The target is a diguanylate cyclase domain-containing protein from Clostridioides difficile, possibly just one domain of it. The site is a largely hydrophobic stretch of strands, flanked by helices and bordered by charged residues.

Target sequence: DIVIGEYIVLIEIDNLKMIKVYEGHNVVDKILCYFVSLLNKELINSTSIIRLGGDEFIVIFSSDVDKNYVYSQLEALRENFLKVFSKYKYLSFSYGVDTVKRNLKLTIVELDKKMYKNKKKFDKNDY

Starting minibinder, 64 residues: MESLVKYLKERGGKSFSPDSKISLRELVQEFLKENDKDRSPEEIREILIEAIAIAIKLSKERNQ

Predicted structure:
């Protein structure tokens, strides 16, 4: 069972479809492999990391950390990701953060909304 | 249900890790095709939500 009160994060890599069109499958695979290595290496105190879709991930953080720690980990991850792939100016990822609620369906709906808001911020900055 | 839990345990080995070659969405699609049932979009969404809960639990057990 899912533990109520843990932090749940929904992550989507932005513009990967565009990268596939311009750079091809091999570059996309390299980006995904590196992103995965960052998730495994850099998200300290995560209790679960799940590949939800081709460019989508779910991360669970222990309730032992606070929300600010979760945000700081994700921003540091983004900074490292963007630095490594700086030649792909529009490449980033978006995320939503919430606590796990009794109704997981509603939790996921709210996460998706938060992730979308995060995405809109970067789309404006990049283009 | 019980068959989804069994399916994910058997097929989901490394699939719940971030470096899996098959995503959870793809595993659920395979599960649904093998069951050959008409399901509403809402039923499919509920199955995915249940799969997420199962995957989180199994992932935690592997990380312990």
């Amino acid at each position: 069972d899912i533990v109520i009160g843990e932090y749940i994060v929904l992550i989507e890599i932005d513009n990967l479809k565009m990268i596939k069109v311009y750079e091809g499958h091999n570059v996309v695979d390299k980006i995904l492999c590196y992103f995965v290595s960052l998730l495994n290496k850099e998200l300290i105190n995560s209790t679960s990391i799940i590949r939800l879709g081709g460019d989508e991930f779910i991360v669970i953080f222990s309730s032992d950390v606070d929300k600010n720690y979760v945000y700081s980990q994700l921003e540091a991850l983004r900074e490292n990701f963007l630095k490594v792939f700086s030649k792909y100016k529009y490449l980033s990822f978006s995320y939503g953060v919430d606590t796990v609620k009794r109704n997981l369906k509603l939790t996921i709906v709210e996460l998706d909304k938060k992730m979308y808001k995060n995405k809109k911020k970067f789309d404006k900055n990049d283009y | 249900m019980e068959s989804l839990v069994k399916y994910l345990k058997e097929r989901g080995g490394k699939s719940f890790s971030p470096d899996s070659k098959i995503s959870l969405r793809e595993l659920v699609q395979e599960f649904l095709k093998e069951n050959d049932k008409d399901r509403s979009p809402e039923e499919i969404r509920e199955i995915l939500i249940e799969a997420i809960a199962i995957a989180i639990k199994l992932s935690k057990e592997r990380n312990q």

All structures and outcomes here are computed predictions, not measurements.

At the start, L24 and R25 in the binder's second helix form backbone hydrogen bonds with target R51 and L52. Its third helix lays I49, I52, A55 and I56 across the hydrophobic surface, while its E42 and E46 pair with target K105, and its K60 with target E6. Mutations always refer to the binder.

The L24Y/E46N/N63T mutant looks, in prediction, like a far worse binder than the start, which remains the running best. Originally, binder L24 rests on target L52, E46 pairs with target K105, and N63 bonds to the backbone of target T47. The mutant cannot be placed reliably, so crowding by tyrosine is only a guess.

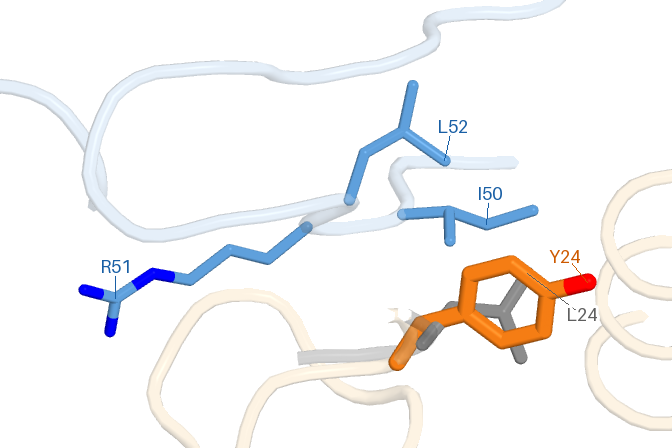
L24Y beside target I50, R51 and L52, with the old side chain gray, the new one orange and the target's residues blue. These views use one predicted model apiece and draw its polar contacts as dashes; the text counts only contacts that most of the models share.

When L24A, E42Y and K57T are introduced, the predicted complex is far weaker. No dependable pose emerges, but alanine would offer target L52 less surface than leucine does, and tyrosine lacks the charge that pairs with target K105.

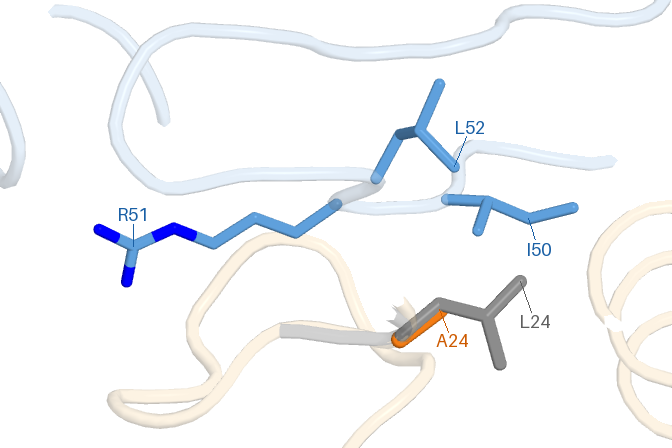
L24A beside target I50, R51 and L52.

Once P18V, A55F and I56Y go in, the modelled interaction weakens sharply. Valine keeps the loop's contacts, but binder F55 loses alanine's hold on target I50, and Y56 leaves target I2 and I50, hydrogen bonding to target E6. Binder R25 also loses its salt bridge to target E56, suggesting that the aromatic rings shift the fit.

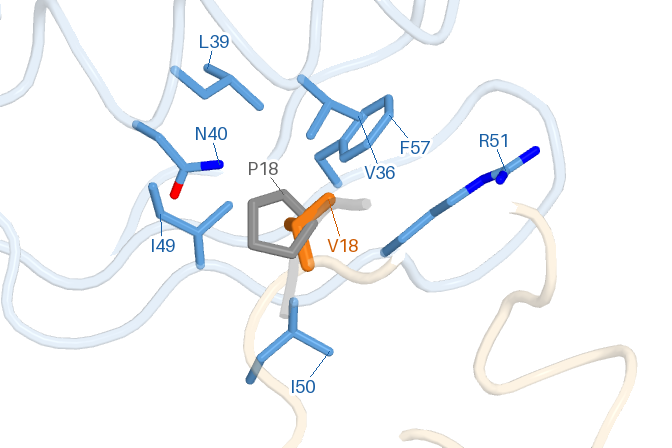
P18V near target V36, I49 and F57.

Predicted affinity for K21E/S23A/E42R/R45L falls far below the running best, and the binding mode is uncertain. Charge may contribute: arginine replaces the glutamate paired with target K105. The original contacts of binder S23 with target R51 and G53, and of binder R45 with target K105, are also at risk.

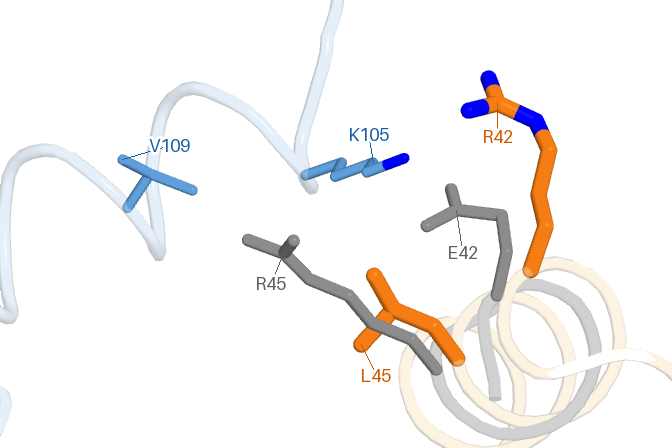
E42R and R45L laid onto the earlier design's pose, near target K105 and V109.

The D19E/S20Q/I56R/K60Q mutant is expected to associate far less readily. Binder R56 takes over the salt bridge to target E6 from position 60, but gives up target I50. A charge in this hydrophobic patch probably costs more than binder E19 gains by bonding to target N40.

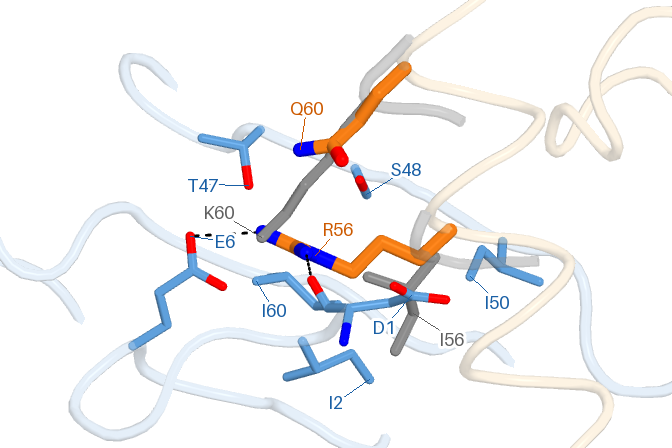
I56R and K60Q near target I2, E6, I50 and I60.

For R45L/L48I/I52Q/I56H, computed binding is far weaker, with no trustworthy pose. The two replaced isoleucines cover target I2, I50, L52, I58 and I60, an oily surface that glutamine and histidine presumably suit poorly.

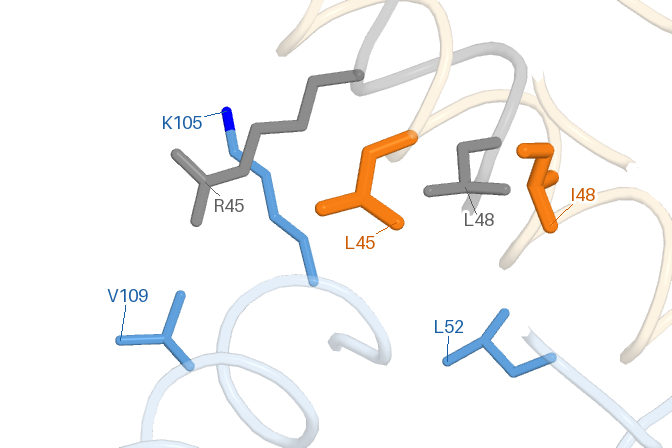
R45L and L48I laid onto the earlier design's pose, near target L52, K105 and V109.

The F16M/K21D/R45Q/I56F mutant is predicted to be a worse binder than the running best. Binder Q45 only grazes target K105, against which arginine packed. Binder F56 keeps isoleucine's partners and adds target S48 and I58, so touching more of the target need not mean a better fit.

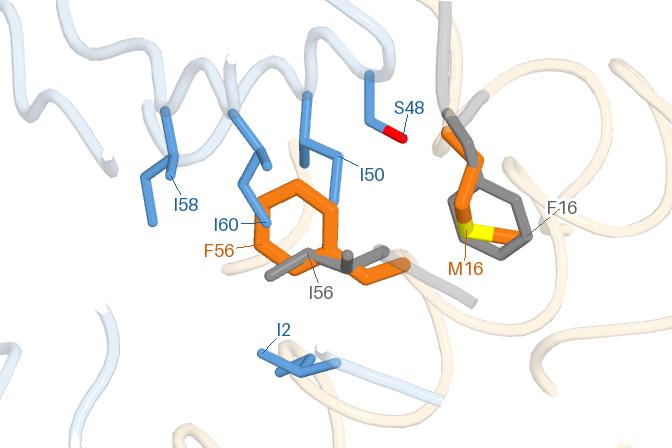
I56F and F16M, with target I2, S48, I50, I58 and I60.

With K21R, I52L and A53M, the modelled complex is about as tight, and the starting design stays. Binder L52 trades target L52 for I108, and M53 settles on target L104, while binder I56 slips off target I50. These hydrophobic exchanges may simply cancel.

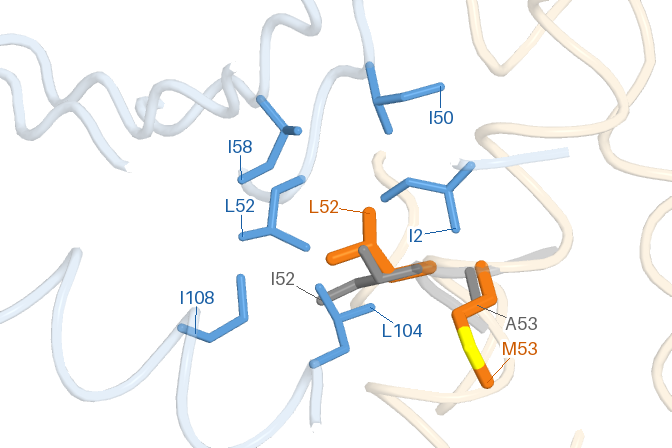
I52L and A53M near target L52, I58, L104 and I108.

Once R25E, I56F and S59A are introduced, the predicted interaction weakens. Binder E25 keeps the backbone bond to target L52 but cannot form a salt bridge with the acidic target E56, and A59 loses the hydrogen bond to target S48. Either loss could matter, as could the bulkier F56.

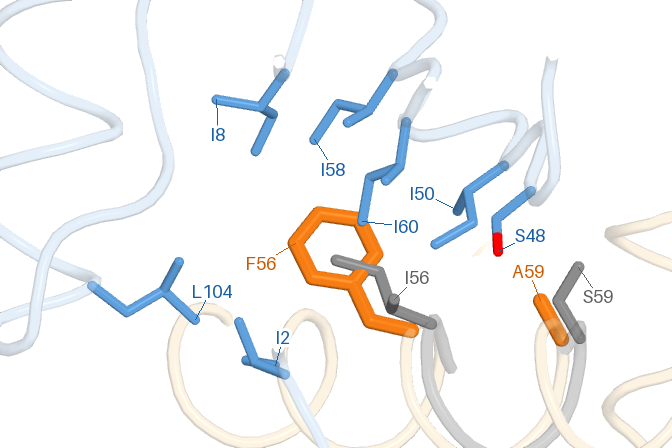
I56F and S59A near target I2, S48, I50 and I60.

Predicted affinity for E10K/G13P/S23T improves, and this mutant becomes the running best. Binder T23 lies against target R51 and G53 as serine did, while K10 and P13 make no lasting target contact. Binder F16 gains a backbone hydrogen bond with target R51. Proline might be stiffening that loop, though no mutation can be credited alone.

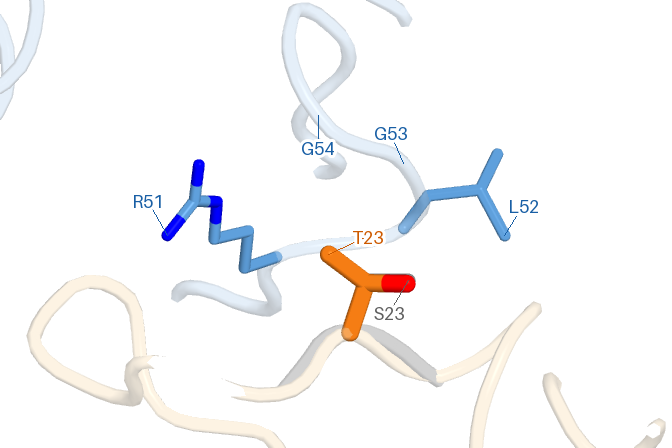
S23T beside target R51 and G53.

The T23S/R45F/S59I mutant is expected to associate more readily still, and is carried forward. Binder R45 has no stable contact in the preceding design, whereas F45 lies across target K105, I108 and V109. Binder I59 exchanges serine's hydrogen bond for packing against target S48 and I50. Wider hydrophobic coverage is the likely explanation, since the restored S23 keeps the same partners.

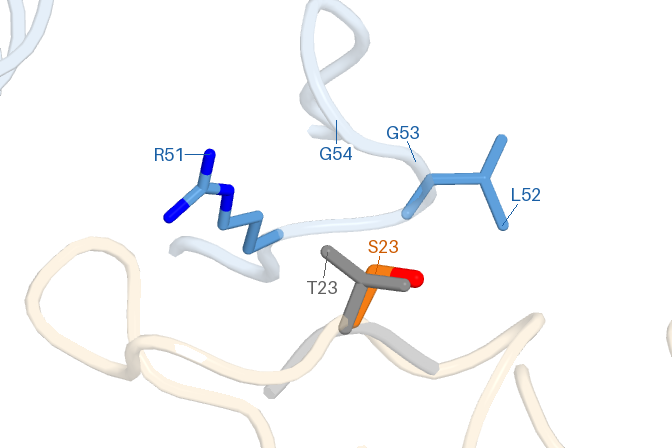
T23S beside target R51 and G53.

For S17M/P18A/R25K/K37L, computed binding is tighter, and all four mutations are kept. Binder A18 gives up proline's contacts with target V36 and F57 but forms a backbone hydrogen bond with target I49. Alanine has the amide hydrogen that proline lacks, which may help it pair with this strand. Binder K25 preserves the salt bridge to target E56, while M17 and L37 make little or no contact.

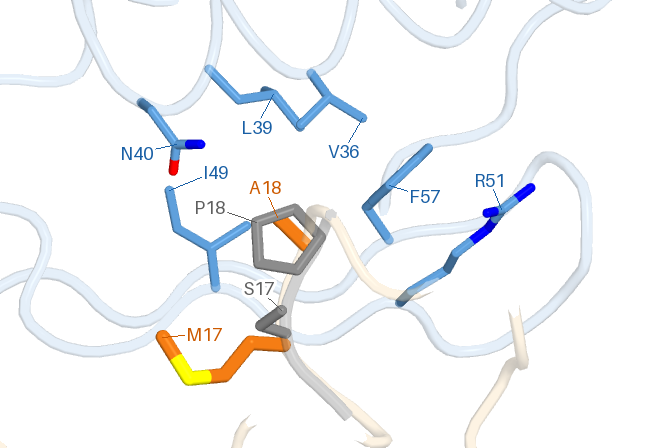
P18A and S17M near target V36, I49, R51 and F57.

The F16M/S23E/E46Q mutant looks far worse in predicted binding than the running best. Binder E23 gains a salt bridge to target R51, but Q46 loses the one to target K105, and M16 moves its backbone bond from target R51 to I49. The lost charge pair and rearranged loop may outweigh the gain.

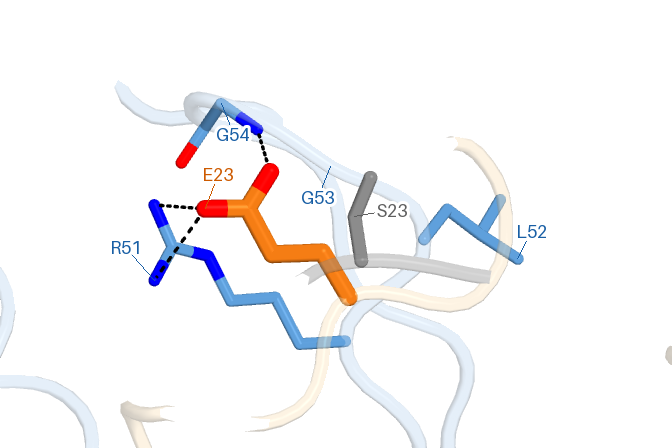
S23E beside target R51, G53 and G54.

When L24M, K25R, K57G and I59M are introduced, the modelled complex is weaker. The contacts explain little: the methionines and arginine retain the existing partners, and only binder G57 loosens its contact, with target D1. Glycine may destabilize the helix, and flexible methionines may cost more to order.

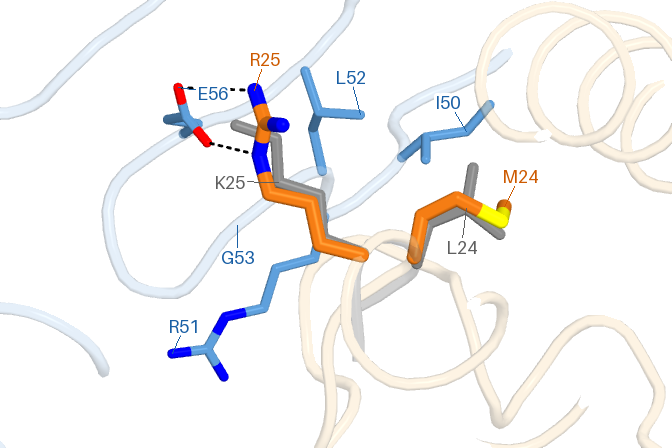
L24M and K25R near target I50, R51, L52 and E56.

Once M1P, E46D and K60R go in, the predicted interaction is essentially unaltered, and they are not kept. Binder D46 still pairs with target K105, and R60 still reaches target E6 and the backbone of target D1. With P1 making no stable contact, charge seems to matter more than exact shape at 46 and 60.

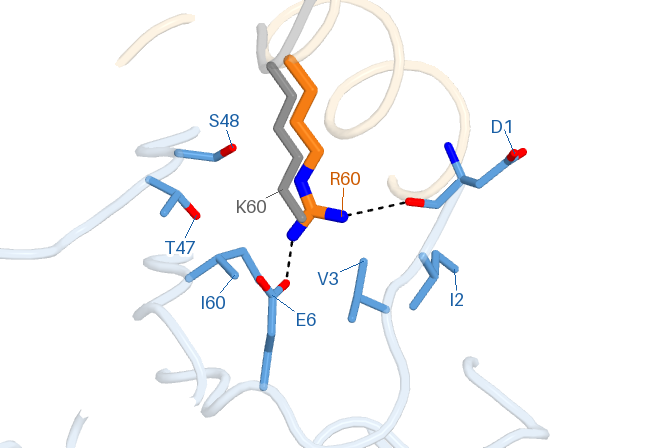
K60R near target D1 and E6.

Predicted affinity for D19L/L24E/K57E/K60N declines steeply, and the binder cannot be positioned with confidence. In the earlier pose, binder E24 would put a charge against hydrophobic target I50 and L52, E57 would face acidic target D1, and N60 would forfeit the salt bridge to target E6.

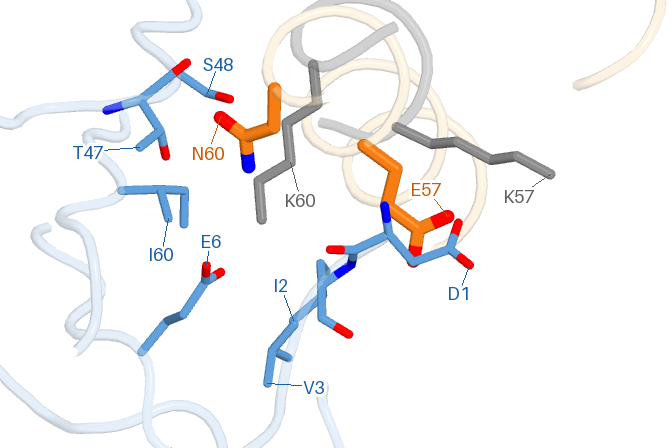
K60N and K57E laid onto the earlier design's pose, near target D1 and E6.

The K21N/E46W/K60Y mutant is expected to associate less readily than the running best. Binder W46 leans on target K105 and Y60 on target V3, but the salt bridges to target K105 and E6 are gone, as is the bond to target D1. Aromatic packing appears a poor substitute for those charges.

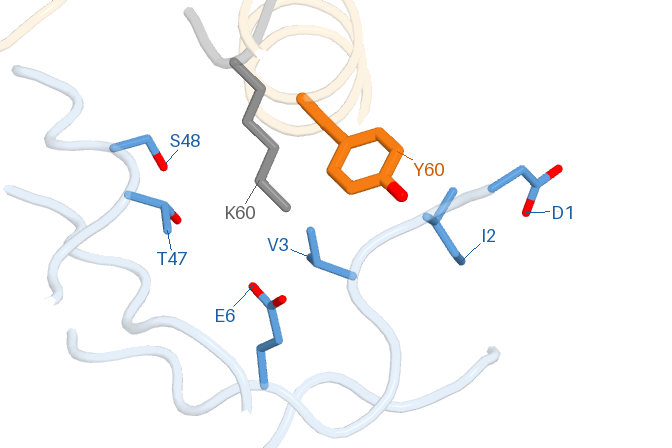
K60Y near target D1, V3 and E6.

The best design overall is the one completed by S17M/P18A/R25K/K37L, which also carries E10K, G13P, R45F and S59I. It is predicted to bind far better than the start, with a confidently modelled interface.

Final sequence: MESLVKYLKKRGPKSFMADSKISLKELVQEFLKENDLDRSPEEIFEILIEAIAIAIKLIKERNQ

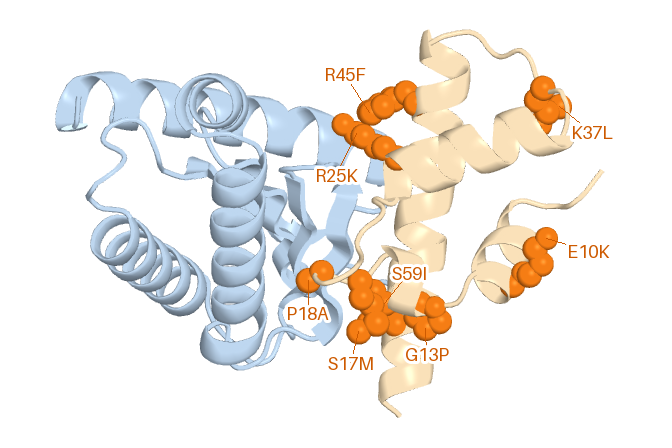
The final complex, with the target pale blue, the binder pale orange and side chains that differ from the start as orange spheres.

The predictions favor a binder that pairs its backbone with the target strand running through I49, R51 and L52. Binder F16, A18, L24 and K25 do this, with a free amide apparently useful at 18, leucine at 24 to cover target I50 and L52, and a positive charge at 25 for target E56. Along the binder's third helix, they favor phenylalanine at 45, a small residue at 55, and aliphatic side chains at 48, 49, 52, 56 and 59. That face is bracketed by an acid at 46 for target K105 and a base at 60 for target E6.

The predictions disfavor losing those charges, replacing leucine at 24, or putting polar, charged or aromatic residues at 56. Because every mutant combines several mutations, these preferences remain inferences from the overall pattern.